A lone tyrosine lies among the leucines, isoleucines and valines of this largely helical site on an archaeal DUF116 domain-containing protein, with charged side chains bordering the hydrophobic surface.

Target sequence: MNESDHSSIMRVVKKLAKTKLSSLAIHKLEQIANMVGVEEQELFQLYVQAKNRSMIDSFAATAYNERVVLLPQCLRAKDCPAEIGKYGYECQQCGRCSVAKIMKLTKDLGYKGTFILPGGSLAQKILLELKPKASLGVACAKELILGSYLCEKVGIIGQGVELLKDGCINTVVDLNILKEALNVNVL

Starting minibinder, 69 residues: DEAARRELMEIMSDASNYVLDNGATSPEEIARAAEEFFRDNGLYEWFRDNGIDAETVIIFLVQFLILVR

The two are predicted to dock like this:
Amino acid sequence: MNESDHSSIMRVVKKLAKTKLSSLAIHKLEQIANMVGVEEQELFQLYVQAKNRSMIDSFAATAYNERVVLLPQCLRAKDCPAEIGKYGYECQQCGRCSVAKIMKLTKDLGYKGTFILPGGSLAQKILLELKPKASLGVACAKELILGSYLCEKVGIIGQGVELLKDGCINTVVDLNILKEALNVNVL
Amino acid sequence: DEAARRELMEIMSDASNYVLDNGATSPEEIARAAEEFFRDNGLYEWFRDNGIDAETVIIFLVQFLILVR
Repeated sequence: MNESDHSSIMRVVKKLAKTKLSSLAIHKLEQIANMVGVEEQELFQLYVQAKNRSMIDSFAATAYNERVVLLPQCLRAKDCPAEIGKYGYECQQCGRCSVAKIMKLTKDLGYKGTFILPGGSLAQKILLELKPKASLGVACAKELILGSYLCEKVGIIGQGVELLKDGCINTVVDLNILKEALNVNVL
Repeated sequence: DEAARRELMEIMSDASNYVLDNGATSPEEIARAAEEFFRDNGLYEWFRDNGIDAETVIIFLVQFLILVR
């Protein structure tokens, strides 16, 4: 690297260190996407991947029974018979959608709990009341970013698995990817 | 071009992982780790061949990875 290129880059880096960006991560990501000319959705996905990477060792070191899984209601079948309870929809194991299989996977591993959420406010209630050490969320990329902020705010180690479709309506999750993420352990 | 854009996203993902694995935390440390990654993987030639300003990509990585923390 020549001296000219190094000086130019370091000048820009010093300027960035003096610049305050918006505190909301999504708005900062939108600004950055516009600057570089990439799609916002791709940048949201990159953020989730990078955040997962930064926290994966801590997550792997957390015992299964100190982890919760947060699932979105949009994974539910249209005719799902589940009734809503204190911490979300209560799966009846009817097999109409992937939720029953996910509940079995997490139960077999010994997870603290798996919850099917109608909205983000219940996620906060679960985390504050149950106080797990770690949380794995399934959602669209934008919701995973909001969830990672919540996890940081309350001191919980977070991981995210993105839904296969954009948005949180009539979506599915790759069960192989989810199973891999659930199984992560230092042992 | 779509293929170049996809490869750029892969490069940014790989660079992000490298920087995070190195434990770089300050903007200066992030920039140096990104430059090292680009040099070690021949990416300055790829950027030139595709009309991409490497400095712009480094600026992006600094701003982006500060948010990840």

In the starting design, binder helix 4 laid F60, F64, L67 and V68 across the surface around that tyrosine, target Y47. Binder helix 1 formed salt bridges from R5 to target E42 and from D21 to target R53, while helix 2 met the target's N-terminal region. All structures and binding outcomes here were computational predictions, and none was measured. Each trial was built on, and compared with, the best design so far, called the reference.

## Trial 1: V68T

Binder V68, in helix 4, rested against target Y47, A50 and K51, with a backbone hydrogen bond to K51. The threonine variant ranked worse, and it could not be placed reliably on the target. Threonine is close to valine in shape, so the cost may have come from putting a hydroxyl against a mostly nonpolar surface.

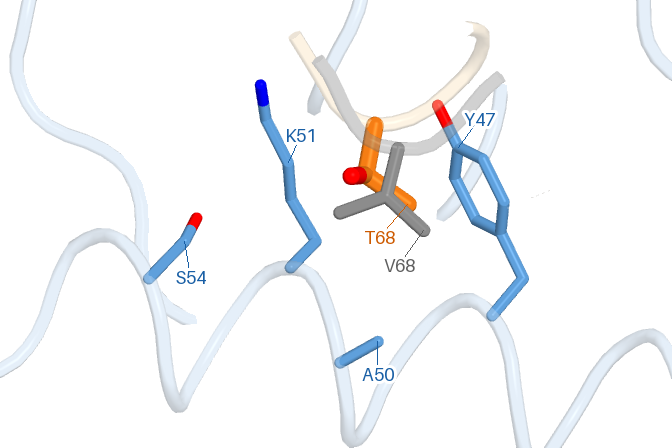
V68T, with the old side chain in gray, the new one in orange and target Y47, A50, K51 and S54 in blue. The close-ups each come from a single predicted structure, whose polar contacts are dashed; the text follows the consensus of the predictions, so the two can differ.

## Trial 2: E55D

In binder helix 4, E55 only grazed target S8, I9 and V12. Shortening it to aspartate left predicted affinity about the same. D55 settled against target I9, which binder E35 released, and binder P27, E28 and A31 reached target A17, K14 and V13, respectively. These additions brought no evident benefit, and the edit was not kept.

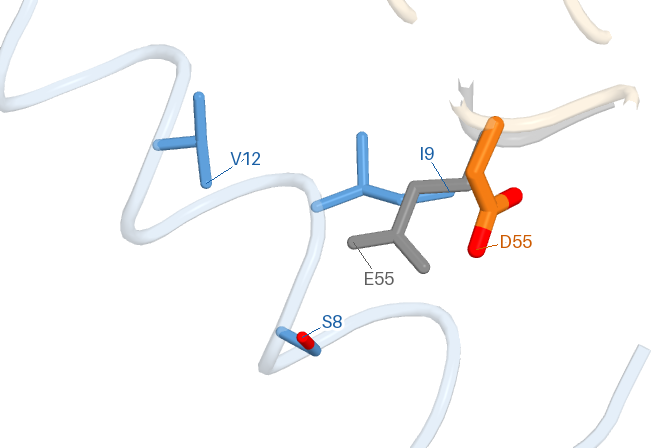
E55D beside target S8, I9 and V12.

## Trial 3: M9S

M9 of binder helix 1 lay against target E42 and L46. With serine in its place, the design scored below the reference. No dependable bound arrangement emerged, but a short, polar side chain probably could not cover target L46 as methionine had.

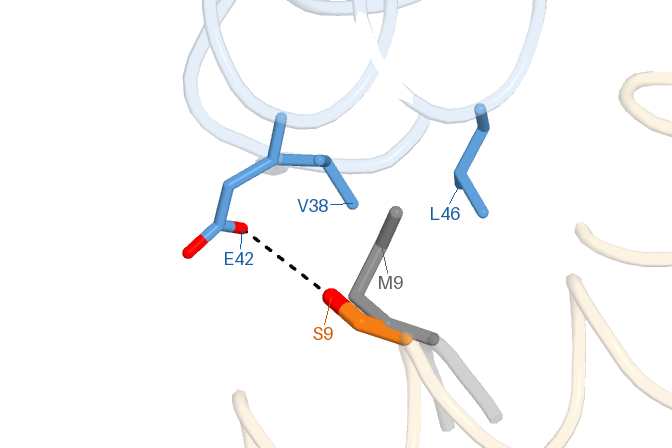
M9S with target V38, E42 and L46.

## Trial 4: R39K

Binder R39, in helix 2, made glancing contact with target M1. The lysine variant ranked about level with the reference and was not retained. K39 had no persistent partner, and binder E35 lost touch with target I9, suggesting that neither original contact contributed much.

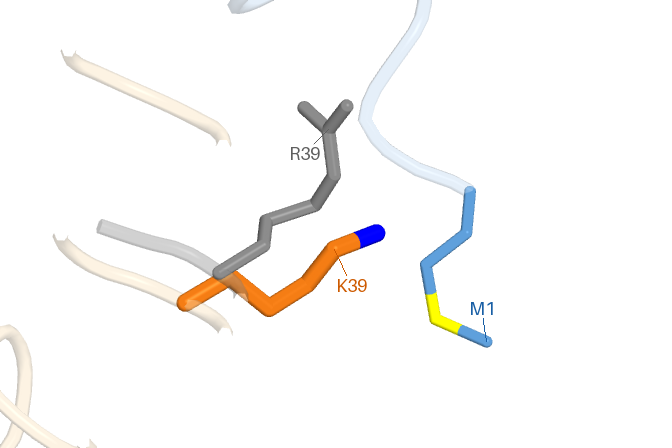
R39K shown with target M1.

## Trial 5: R69G

The binder's C-terminal R69 brushed target K51 and E152. Removing its side chain made little difference to predicted affinity, and the reference stood. G69 held no stable contact, while binder E28 picked up target V13. The arginine was probably too loosely engaged to matter.

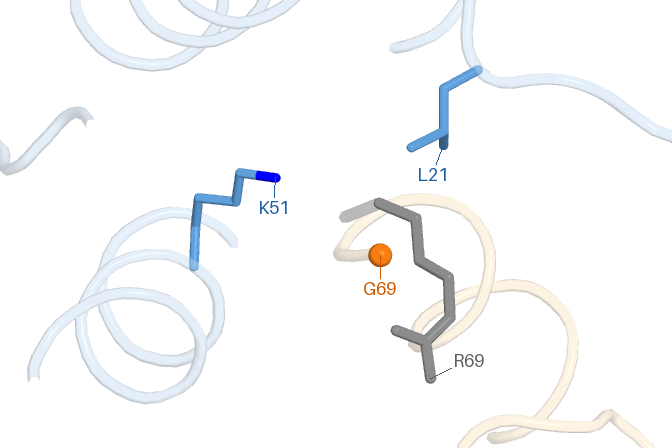
R69G with target L21 and K51.

## Trial 6: I59M

I59 in binder helix 4 sat against target V12. Methionine scored about the same and was not adopted. It met the same valine, so this contact appeared to accept either a branched or a flexible hydrophobic side chain.

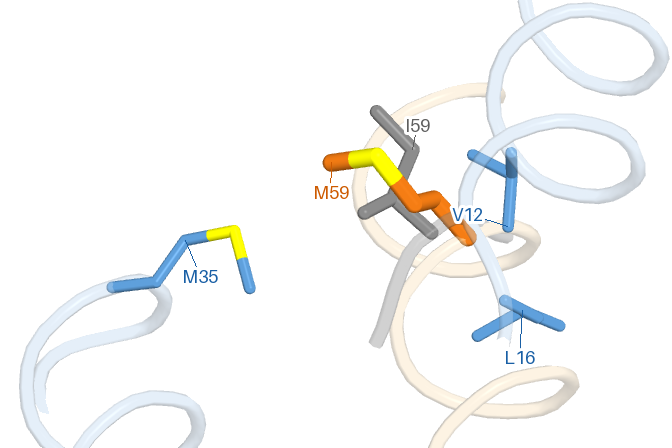
I59M among target V12, L16 and M35.

## Trial 7: R39V

This edit exchanged binder R39, which skimmed target M1, for a small hydrophobic residue. The ranking was essentially unchanged, and arginine stayed. Like lysine, valine found no lasting partner, and binder E35 again left target I9. The interface seemed indifferent to a positive charge here.

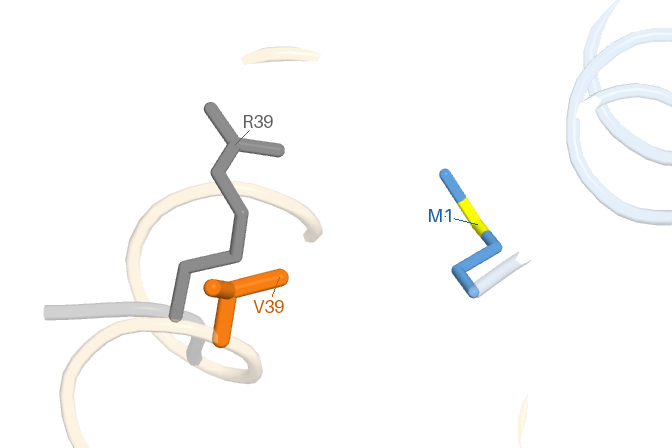
R39V shown with target M1.

## Trial 8: M12E

Binder M12, in helix 1, had only marginal contact with target L46. Predicted affinity decreased with glutamate, and the binder's position on the target became uncertain. Losing so light a contact hardly explains this; more plausibly, a carboxylate was costly to accommodate near the target's hydrophobic side chains.

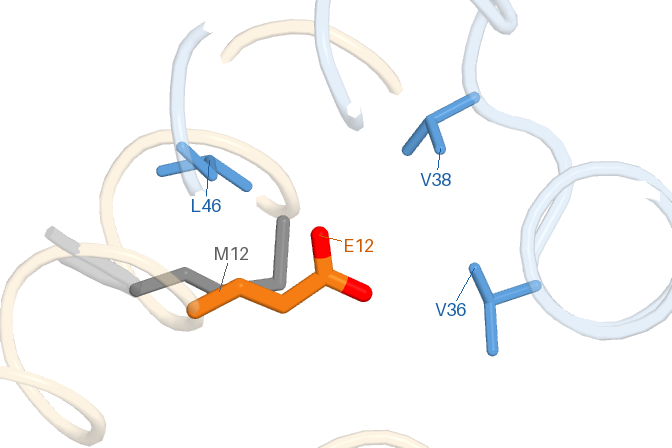
M12E with target V36, V38 and L46.

## Trial 9: L20I

L20 of binder helix 1 leaned on target A50, R53 and S54. Its isomer isoleucine ranked far better, and this variant became the reference.

I20 kept the same partners, but contacts changed elsewhere. Binder M12 gained target V36, P27 gained target A17 and T56 gained target M35, while binder E35 and V62 left target I9 and L16. Moving the side-chain branch closer to the backbone may have let the whole binder seat more favorably, although the local contacts did not account for so large a gain.

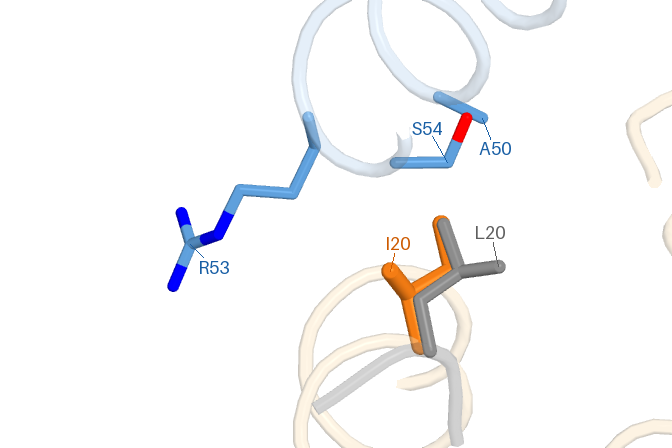
L20I against target A50, R53 and S54.

## Trial 10: S13R

Binder S13, in helix 1, lay just within reach of target L46 and Q49. The arginine variant scored below the reference. R13 pressed on target L46, but binder M12 lost target V36, and binder T56 and I59 both lost target M35. The longer side chain may have made its own contact at the expense of the wider fit.

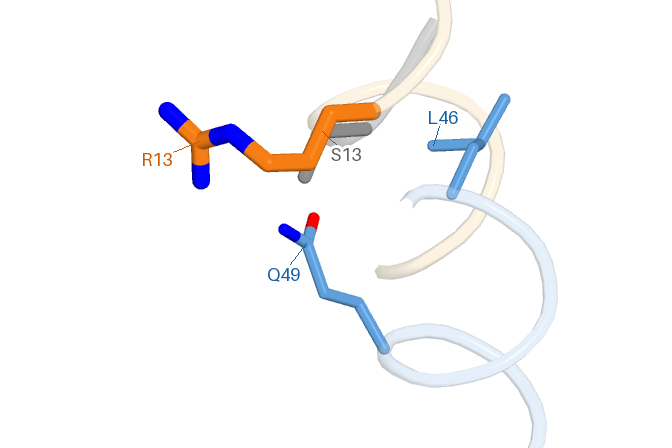
S13R beside target L46 and Q49.

## Trial 11: T56V

T56 in binder helix 4 rested on target M35. Swapping its hydroxyl for a methyl group caused a large decrease in predicted affinity. V56 only grazed target V36, binder I59 and F60 came away from target M35, and binder M12 lost target V36. Since the two side chains are similar in size, threonine's polarity may have helped to position this region, though no hydrogen bond from it to the target was seen.

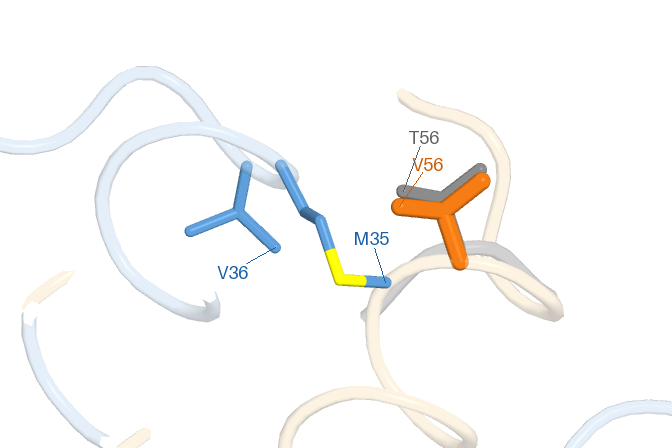
T56V with target M35 and V36.

## Trial 12: V57W

Binder V57, also in helix 4, scarcely reached target V36. Tryptophan increased predicted affinity, and the edit was carried forward with L20I in the new reference.

W57 lay against target V36 and hydrogen-bonded to its backbone. Binder M12 added target L43 and L46, and binder E55 formed a hydrogen bond with target S8. In exchange, binder T56 and I59 left target M35, and binder F60 left target V36. The large indole probably spanned a gap that valine could not fill.

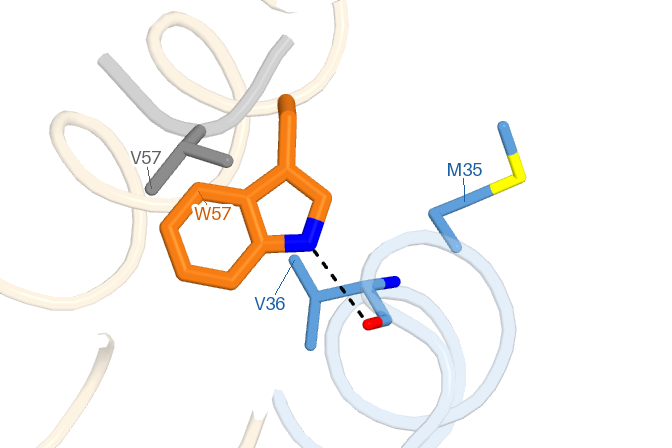
V57W beside target M35 and V36.

## Trial 13: E55D

Binder E55 now hydrogen-bonded to target S8 and touched target I9. In this setting, aspartate ranked worse. D55 kept the I9 contact but not the hydrogen bond, binder Q63 lost its hydrogen bond to target K28, and binder F60 traded target I32 for V36. The same edit had been neutral in trial 2, which suggests that glutamate's extra length mattered once it had a polar partner to reach.

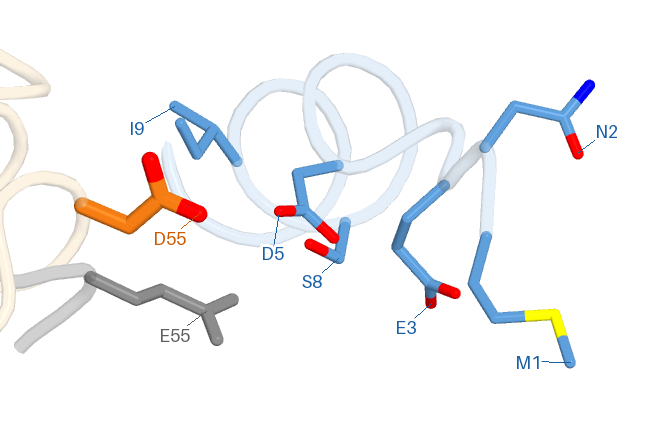
E55D with the target's N-terminal residues, including D5, S8 and I9.

## Trial 14: R5W

R5 in binder helix 1 ran alongside target E39 and formed a salt bridge with target E42. With tryptophan there, the design scored below the reference. W5 touched target V38 and hydrogen-bonded to E42, and binder E28, W57 and F60 gained contacts. However, binder M9 lost target E42 and L46, and M12 lost target V36. A neutral hydrogen bond apparently could not replace the charge pair, and the bulky ring may have disturbed its neighbors.

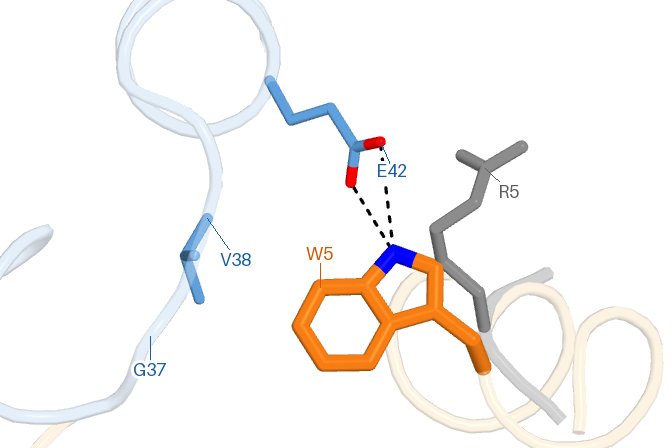
R5W with target G37, V38 and E42, the old binder superimposed on the new pose.

## Trial 15: W57F

Binder W57 engaged target V36 through both packing and a hydrogen bond to its backbone. Phenylalanine ranked about equally, so tryptophan remained in the reference. F57 kept the packing without the hydrogen bond. Binder F60 gained target V36 as binder M12 lost it, and binder R5 added a salt bridge to target E39. Aromatic bulk thus seemed to be the main requirement, although the added salt bridge may have offset a loss.

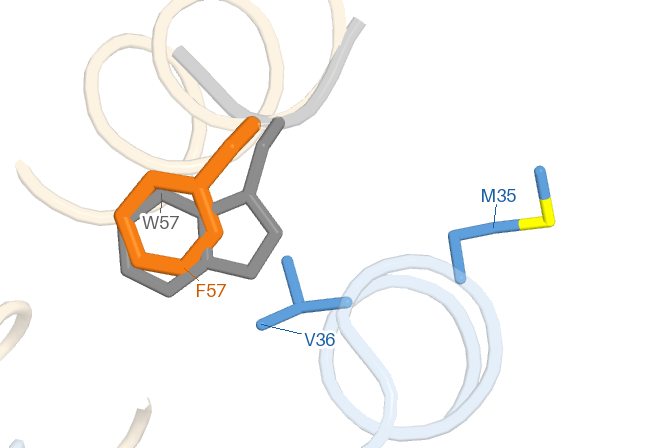
W57F beside target M35 and V36.

## Trial 16: R5Y

Tyrosine replaced binder R5, the partner of target E39 and E42. Predicted affinity decreased. Y5 lay against target V38 and E42 and hydrogen-bonded to the backbone of E39. Binder F60 and F64 gained target V36 and A50, whereas binder M9 lost target L46 and M12 lost target V36 and L43. As with tryptophan, the missing charge and looser helix 1 packing were the likely causes.

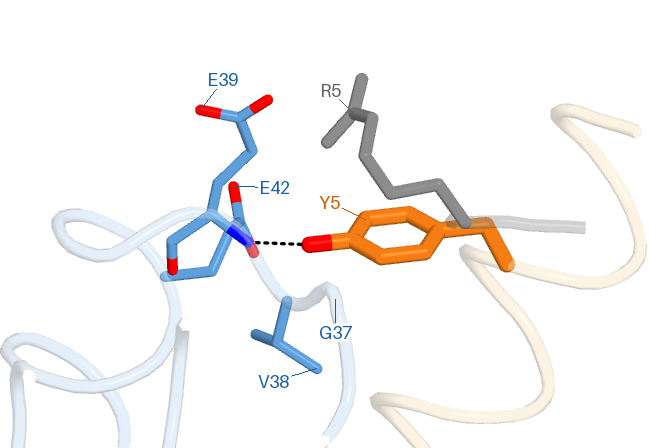
R5Y with target G37, V38, E39 and E42.

## Trial 17: R5G

This edit removed the side chain of binder R5, which touched target E39 and paired with target E42. The variant ranked far worse. G5 made no sustained contact with the target. Glycine offered neither arginine's charge nor the substitute contacts of the aromatic residues, which may explain the larger penalty, and its flexibility could also have destabilized helix 1.

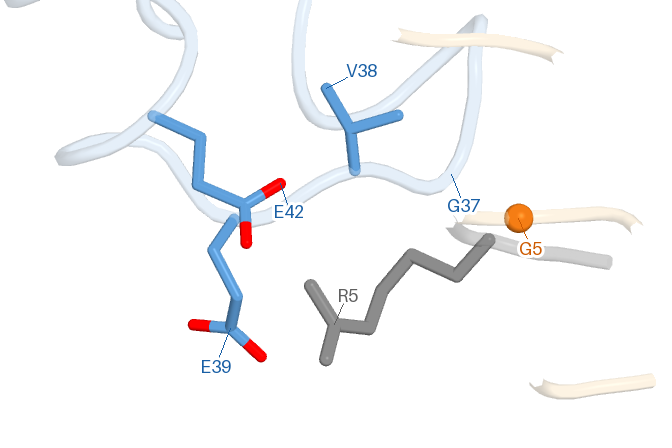
R5G with target G37, V38, E39 and E42.

## Trial 18: F64L

F64 in binder helix 4 nestled among target L29, I32, L43, L46 and Y47. The leucine variant scored below the reference. L64 reached only target L46 and Y47, binder M12 lost target V36 and L43, and binder W57 lost its hydrogen bond. New contacts from binder S13, E28 and W57 to target Q49, V13 and V38 did not compensate. Leucine, though hydrophobic, was probably too small to fill the space occupied by the ring.

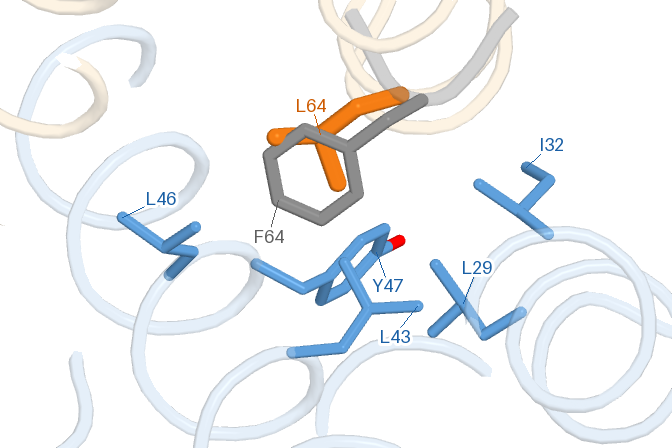
F64L among target L29, I32, L43, L46 and Y47.

## The resulting design

The best design overall was L20I+V57W, which ranked far better than the start and had a confidently predicted interface.

Final sequence: DEAARRELMEIMSDASNYVIDNGATSPEEIARAAEEFFRDNGLYEWFRDNGIDAETWIIFLVQFLILVR

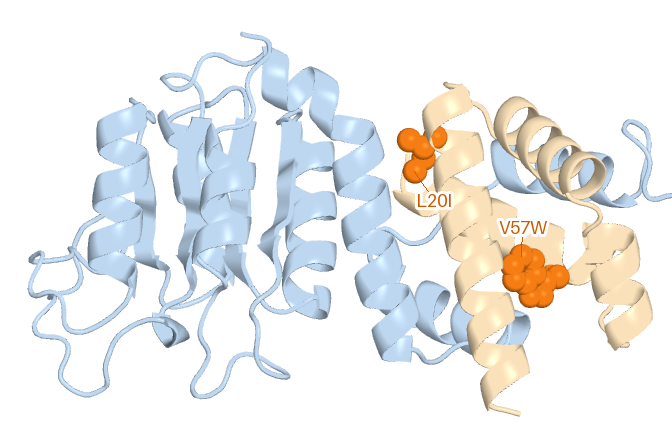
The whole final complex, with the target in pale blue, the binder in pale orange and the side chains changed by L20I+V57W as orange spheres.

The predictions favored a well-filled hydrophobic face built from binder helices 1 and 4. On helix 4, this meant phenylalanine at 64 in the pocket beside target Y47, nonpolar valine at 68, and an aromatic ring, tryptophan or phenylalanine, at 57 against target V36. On helix 1, it meant methionines at 9 and 12 near target L46, and isoleucine at 20 against target A50, R53 and S54. Binder F60, Q63 and L67, and the salt bridge from D21 to target R53, also belonged to the interface but were not varied.

Around that face, the predictions favored specific polar binder residues: arginine at 5 to pair with target E42, threonine at 56, and glutamate at 55 where it could reach target S8. Binder positions 39 and 69 tolerated the replacements tried, and 59 accepted methionine. The changes to avoid, by the same predictions, were polar or charged residues at 9, 12 and 68, arginine at 13, valine at 56, a smaller side chain at 64, and loss of the positive charge at 5.